Designing a minibinder against a bacterial OmpA-like domain-containing protein

The target was a bacterial OmpA-like domain-containing protein, possibly a single domain of it: MDRRVEILVEERSMEEFLKGFLPRILPDGFSLGFNCFIHAHEGKQHLMKMLPNRLRAYQYYPLEVFLIVIHDQDSADCLEVKARIQKIISENAPRLPHLIRIACRELENWYIGDLAAVEQLYPASKSAKLSKKAKFRNPDLLTGSDELKMMTKEFSKISCARKIASIIQIDGNKSVSFGHFVSGIRRILGR

The starting minibinder was: MSKTYEEYLKEVEKEAEKGSLSAQIKAGIFDMFKEEELPDEELIRKYSKEVDKVIEEAERRERR

A model of the two together, with the target as the first chain:
């Protein structure tokens, strides 16, 4: 079955994370570089500006296109961000199969949902025991990049994305938004 | 020659802001054709052919 998956992300750090992570959860028949393609943008404004053009083009593409949009919440309401993206999709390509997922608040919140993985990358952080602190029970309420900078001076967005992608736990991550991302991918591409 | 693939994409994005359907389709999918390492001129030429097929289909559907 000829199918193409288009994955739109705001910037390079998410692209680097997905390059390492998606192979661990993609079902048989889907692989990066063959029928799944990640497109990083120059930030949220660029992604949102390009989205209508991409949507109009996808509906005329000769293969069935499955669209995945991954967007940070930042300081906005998750439901409002999702509704805004959904409105654009409905207006430009109403029959296009798609998934919208919001990283609450940012990609780095997914990492601090697995503090053991963080410690594996940055042993001096001693972050595994921080999982006992109340604030890390719901990492989606934190600012993940700020927390990582406080845990280790070695943190950098691109390097961390590349390294943690292969070790972050697929199940049991404390970030609910990470769990929604994984389950959404499995559901739309599963079977 | 003078124009890199990245420079070409930026020009296409700028043209799409002016509202033509063909420019909008080109801007939306030109980077879908990330294949083989080719010189930029060959890459632009090859992908323009693929994008033209999508533009032709879009114009066909919009005419009826």
């Amino acid at each position: 079955m000829d199918r193409r998956v288009e994955i739109l992300v705001e910037e390079r750090s998410m692209e680097e994370f997905l390059k390492g992570f998606l192979p661990r959860i993609l079902p048989d028949g889907f692989s990066l570089g063959f029928n799944c393609f990640i497109h990083a943008h120059e930030g949220k404004q660029h992604l949102m500006k390009m989205l209508p053009n991409r949507l109009r083009a996808y509906q005329y593409y000769p293969l069935e296109v499955f669209l995945i949009v991954i967007h940070d919440q930042d300081s906005a309401d998750c439901l409002e961000v999702k509704a805004r993206i959904q409105k654009i999709i409905s207006e430009n390509a109403p029959r296009l199969p798609h998934l919208i997922r919001i990283a609450c608040r940012e990609l780095e919140n997914w990492y601090i949902g697995d503090l053991a993985a963080v410690e594996q990358l940055y042993p001096a952080s001693k972050s595994a025991k921080l999982s006992k602190k109340a604030k890390f029970r719901n990492p989606d309420l934190l600012t993940g990049s700020d927390e990582l900078k406080m845990m280790t001076k070695e943190f950098s967005k691109i390097s961390c994305a590349r390294k943690i992608a292969s070790i972050i736990q697929i199940d049991g991550n404390k970030s609910v938004s990470f769990g929604h991302f994984v389950s959404g991918i499995r559901r739309i591409l599963g079977r | 020659m003078s124009k890199t693939y990245e420079e070409y994409l930026k020009e296409v994005e700028k043209e799409a802001e002016k509202g033509s359907l063909s420019a909008q389709i080109k801007a939306g999918i030109f980077d879908m054709f990330k294949e083989e390492e080719l010189p930029d001129e060959e890459l632009i030429r090859k992908y323009s052919k693929e994008v033209d097929k999508v533009i032709e289909e879009a114009e066909r559907r919009e005419r009826r």

Nothing was measured at the bench: all structures and effects on binding are computed predictions.

1. The first candidate combined E17D, G28E and V54Y, and the calculation strongly disfavored it. In the starting binder, E17 formed a salt bridge with target K49, the G28 backbone hydrogen-bonded to target R54, and V54 rested against target Y60 and Y61. The candidate could not be placed reliably, perhaps because the larger side chains crowded the interface. The starting design remained the current lead.

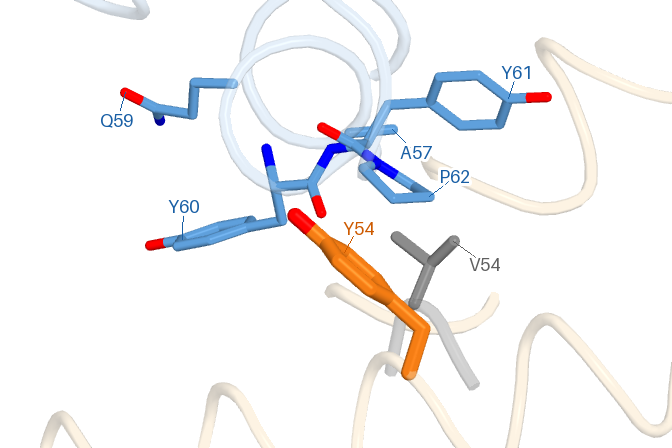
V54Y overlaid on the earlier pose near target Y60 and Y61, with the old side chain gray, the new one orange and target residues blue. The close-ups each come from a single predicted structure, whose polar contacts are dashed; the text goes by what most predictions agree on, which may be fewer bonds.

2. L21Y, Q24S and E35N together were predicted to improve binding. On the binder's second helix, Y21 lay against target R56, which leucine had only grazed. Q24 had hydrogen-bonded to target R56, while S24 bonded to both target N53 and R56. In the loop, N35 came just within reach of target I38. The broad ring and compact hydroxyl plausibly fitted better, though neither was tested alone. This became the current lead.

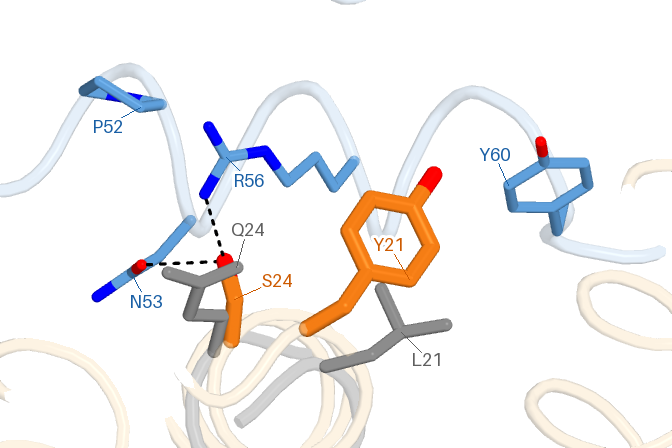
Q24S and L21Y beside target N53, R56 and Y60.

3. With D31T and N35L, predicted affinity was far lower. Binder D31 had formed a salt bridge with target R54, and N35 had brushed target I38. No dependable pose emerged, so the loss of the charge pair is only a possible cause.

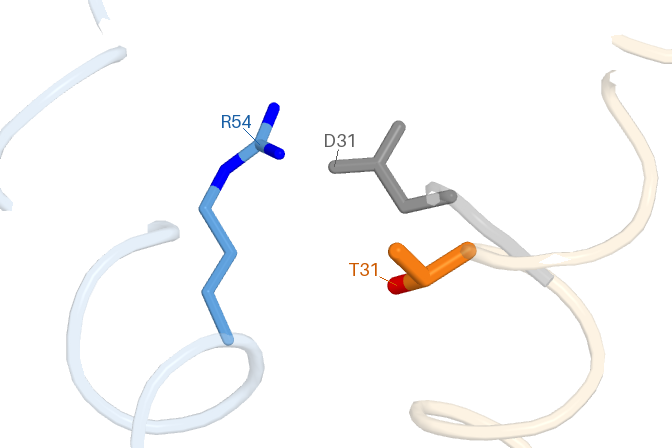
D31T overlaid on the earlier pose beside target R54.

4. A27Y, M32Y and E62Q were predicted to weaken binding greatly. A27 had sat against target N53, M32 had nestled among target R4, Y58 and Y61, and E62 had hydrogen-bonded to target Y60. The new complex was uncertain, but rigid rings may have been too bulky for sites holding a methyl group and a flexible methionine.

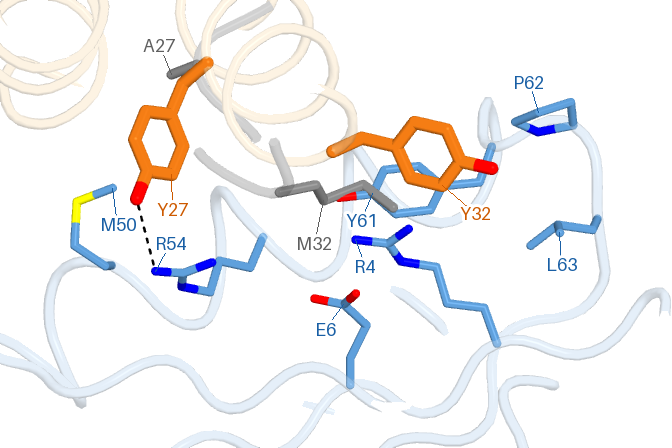
M32Y and A27Y with target R4, E6, M50, R54 and Y61.

5. The pair F30L and N35D was strongly favored by the calculation. Where N35 had skimmed target I38, D35 touched and hydrogen-bonded to target H39, a reasonable partner for a carboxylate. Binder E36 gained a salt bridge with target R4 and contact with target F37, and Y21 gained a hydrogen bond to target Y60. Position 30 had no lasting target contact either way, though it may have helped indirectly. Both replacements joined the current lead.

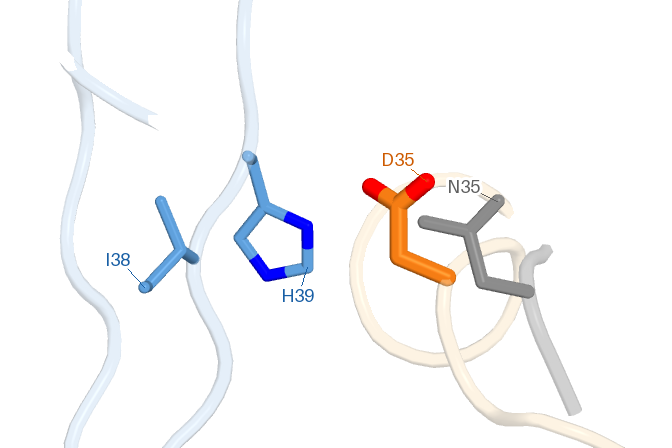
N35D next to target I38 and H39.

6. S22A, F33H and E62L were predicted to impair binding severely. F33 had leaned on target R4 and Y61, which the smaller histidine hardly reached. Position 22 stayed off the target, and L62 just grazed target Y60. Binder I29 gained packing and D31 a salt bridge, but Y21 lost its hydrogen bond to target Y60, and S24 and A27 lost interactions with target N53. No single replacement could be blamed.

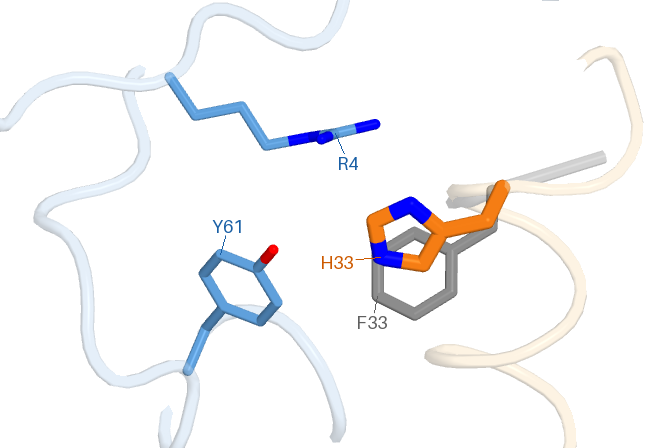
F33H beside target R4 and Y61.

7. Pairing S2P with F33H gave a much lower predicted affinity. Position 2 made no regular target contact before or after, and H33 again sat loosely by target R4 and Y61. The same interactions with target N53 and Y60 disappeared, suggesting a shift in how the second helix was seated.

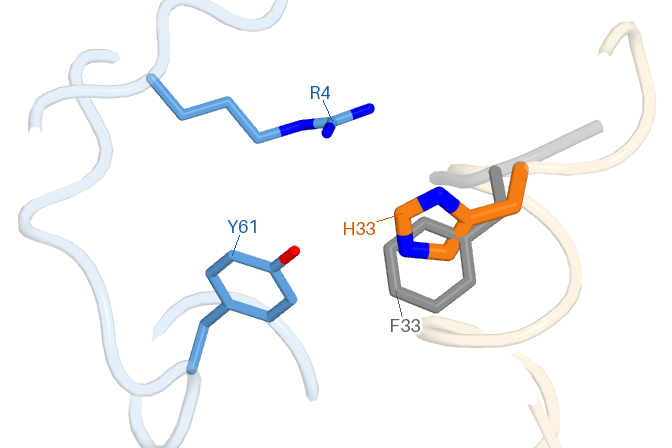
F33H with target R4 and Y61.

8. A27Q and E50M were disfavored by the calculation. Q27 hydrogen-bonded to target N53, which alanine had simply touched, and reached target M50. The binder's new methionine, on the third helix, pressed more closely on target Y61 than glutamate had. However, S24 lost its hydrogen bond to target N53 and Y21 its bond to target Y60, which may have outweighed the gains.

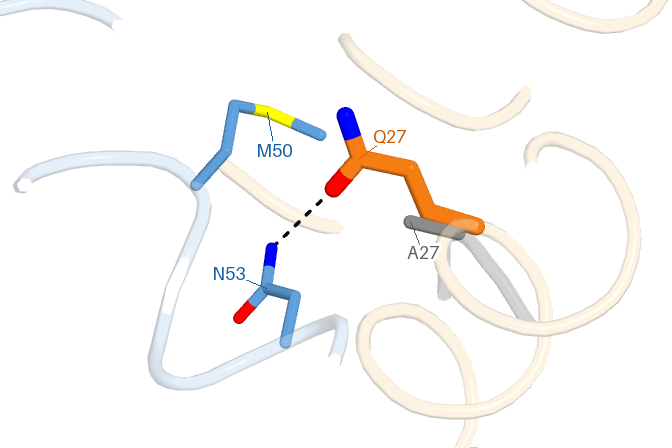
A27Q near target M50 and N53.

9. Predicted affinity fell steeply with Y21A, V54L and A58G. All three original residues had contacted target Y60, and the candidate found no trustworthy pose. Removing a ring and a methyl group probably stripped packing from around that tyrosine, and glycine may also have loosened the third helix.

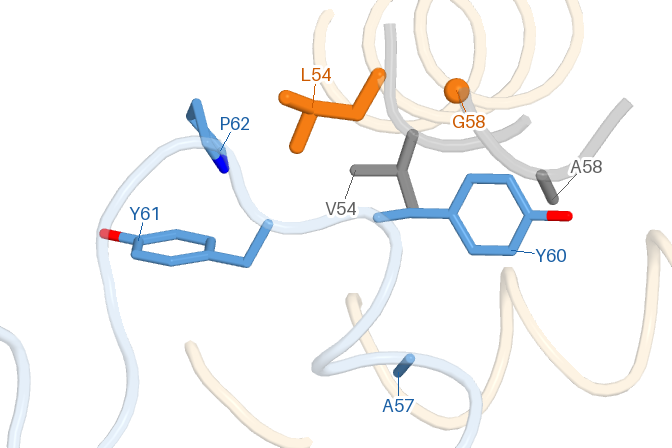
V54L and A58G near target A57, Y60 and Y61.

10. D31P and E36D were predicted to weaken binding sharply. P31 still touched target R54 and added a backbone hydrogen bond to target H39. The shorter D36, however, lost the salt bridge with target R4 and the contact with target F37. The first helix gained contacts while Y21 let go of target R56 and Y60, so the binder may have tilted, perhaps because proline strained the second helix.

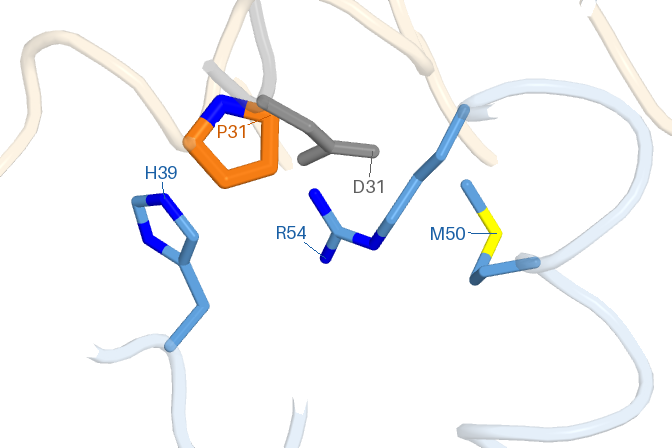
D31P among target H39, M50 and R54.

11. The calculation heavily disfavored E17R, D31E and K46I. E17 had paired with target K49, D31 had lain against target R54, and K46 had been near the similarly charged target R4. No reliable pose was found. Although K46I removed a possible repulsion, E17R probably turned an attraction into a new one.

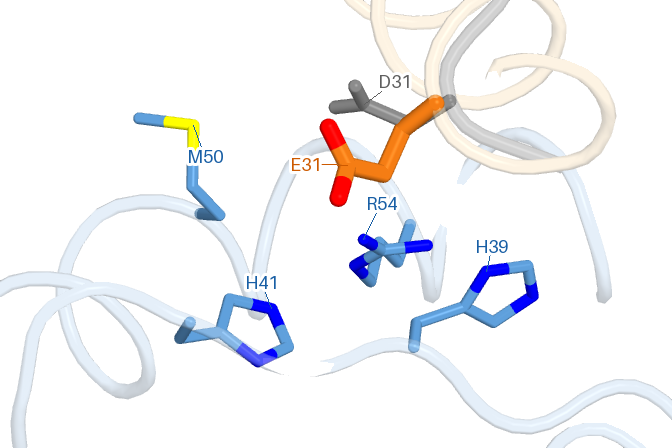
D31E overlaid on the earlier pose near target H39, H41 and R54.

12. For S24Q, D31S and F33R, predicted affinity was much lower. Q24 kept serine's hydrogen bond to target R56 but not the one to target N53, while S31 hydrogen-bonded to target R54, which aspartate had touched. R33 gave up phenylalanine's contacts with target R4 and Y61, possibly repelled by the target arginine. The salt bridge from E17 to target K49 also went.

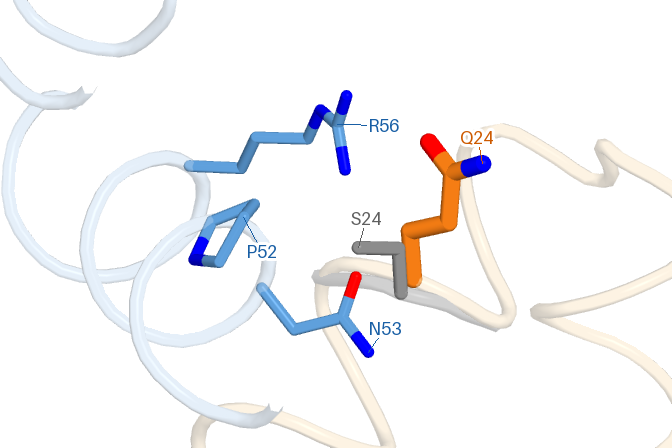
S24Q beside target P52, N53 and R56.

13. S24E, F33L and E57R were predicted to impair binding substantially. E24 traded serine's hydrogen bonds for a salt bridge with target R56 and packing against target N53. R57 kept contact with target Y60 and added target P62, but L33 scarcely reached target R4 and Y61. Binder I25 lost its packing against target R56 and Y60, so the new charge pair may have come at the cost of a close fit.

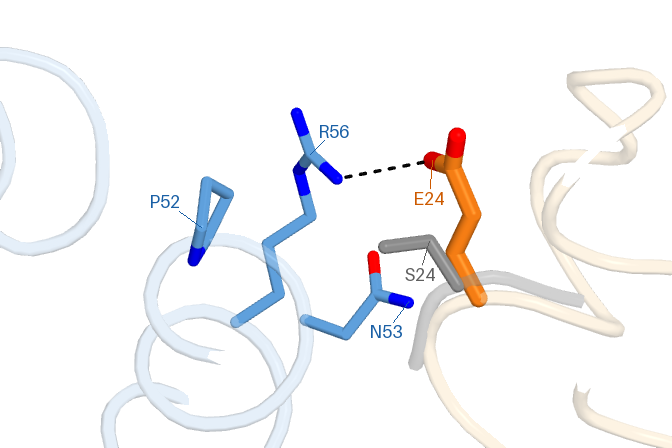
S24E beside target P52, N53 and R56.

14. D35Y, E50Q and A58M were strongly disfavored by the calculation. Y35 lost aspartate's hold on target H39, Q50 remained at the fringe of target Y61, and M58 touched target Y60 as alanine had. Hydrogen bonds to target N53 and Y60 also vanished, suggesting that the disturbance extended beyond the loop.

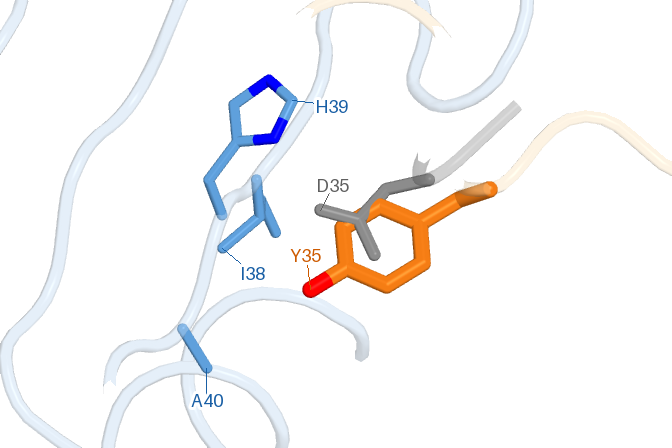
D35Y near target I38, H39 and A40.

15. With D35Y, V54W and R61F, binding was predicted to be far weaker. Y35 touched target H39 without aspartate's hydrogen bond. W54 met target Y61 and P62 but abandoned valine's contact with target Y60. F61 lost both arginine's packing against target Y60 and its hydrogen bond to the target Q59 backbone. The rings seem to have displaced useful contacts.

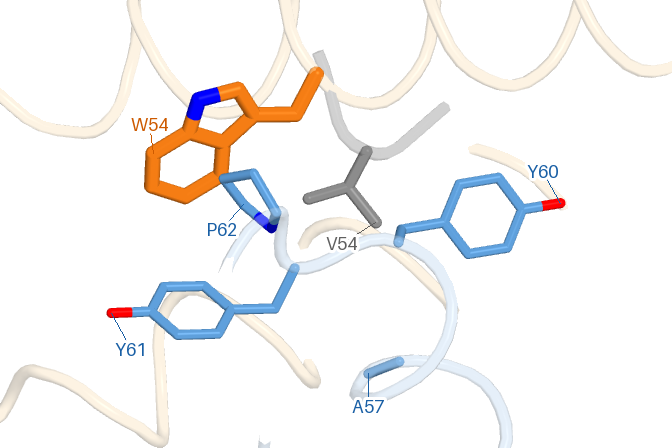
V54W among target A57, Y60, Y61 and P62.

16. D35W, E50Y and R61M lowered predicted affinity by a wide margin. They removed the side chains that had hydrogen-bonded to target H39 and Q59, and added bulk where E50 had skirted target Y61 and P62. The pose was too uncertain to show which change mattered.

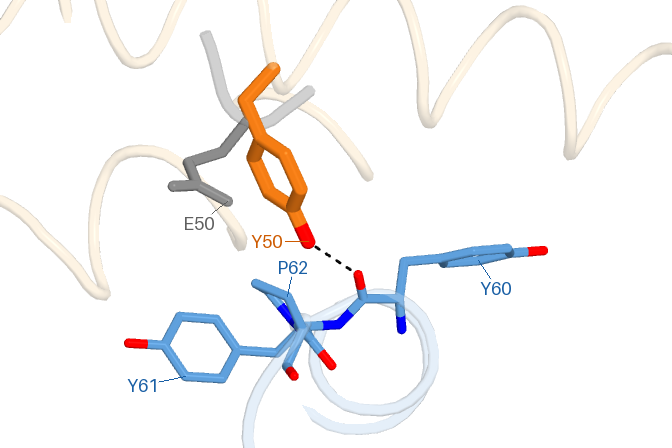
E50Y near target Y60, Y61 and P62.

17. F33H, V51A and E62L were predicted to strengthen binding, and all were kept. H33 held target R4 and Y61 more loosely than phenylalanine, position 51 stayed off the target, and L62 grazed target Y60. I29 gained packing against target A57 and Y61, and D31 a salt bridge with target R54, while D35 left target H39 and Y21 lost its hydrogen bond to target Y60. Candidate 6 also carried F33H and E62L, so the difference lay in keeping S22, adding V51A, or both. Here the contacts with target N53 survived, which may have mattered, but direct contacts do not explain how positions 22 and 51 acted.

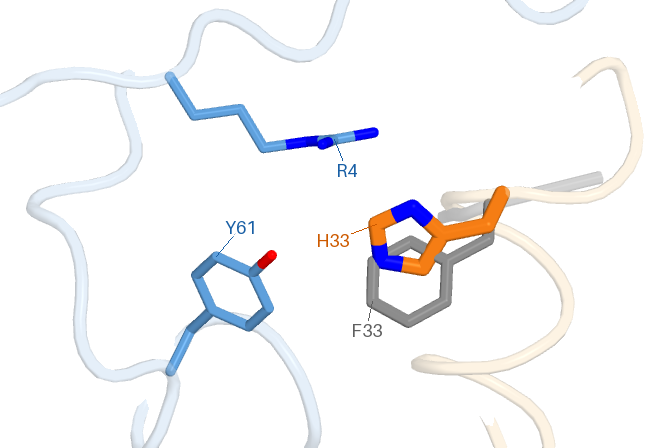
F33H next to target R4 and Y61.

Candidate 17 was the best design overall, with predicted binding far better than the start. It carried L21Y, Q24S, F30L, F33H, E35D, V51A and E62L.

Its sequence was: MSKTYEEYLKEVEKEAEKGSYSASIKAGILDMHKDEELPDEELIRKYSKEADKVIEEAERRLRR

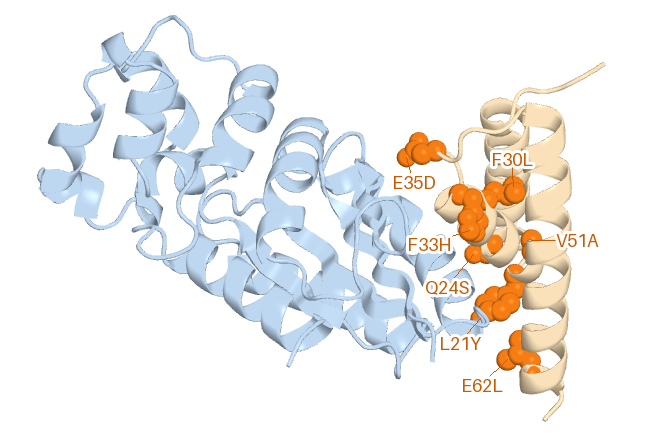
The final complex, with the target pale blue, the binder pale orange and side chains that differ from the start as orange spheres.

Against this target, the predictions favor close packing around its Y60 and Y61, supplied by binder Y21, I25, I29, M32, E50, V54, A58 and R61. They favor small residues facing target N53: a serine at 24 that also bonds to target R56, and an alanine at 27. Acidic side chains at binder positions 17 and 31 complement target K49 and R54. Aspartate at 35 can engage target H39, though the best design managed without that contact, and histidine at 33 was favored in only one combination.

The predictions argue against large aromatics at binder positions 27, 32, 35 and 54, positive charge at 17 or 33, replacing D31, and trimming the side chains around target Y60. Because the replacements always came in groups, these preferences are inferred from combinations.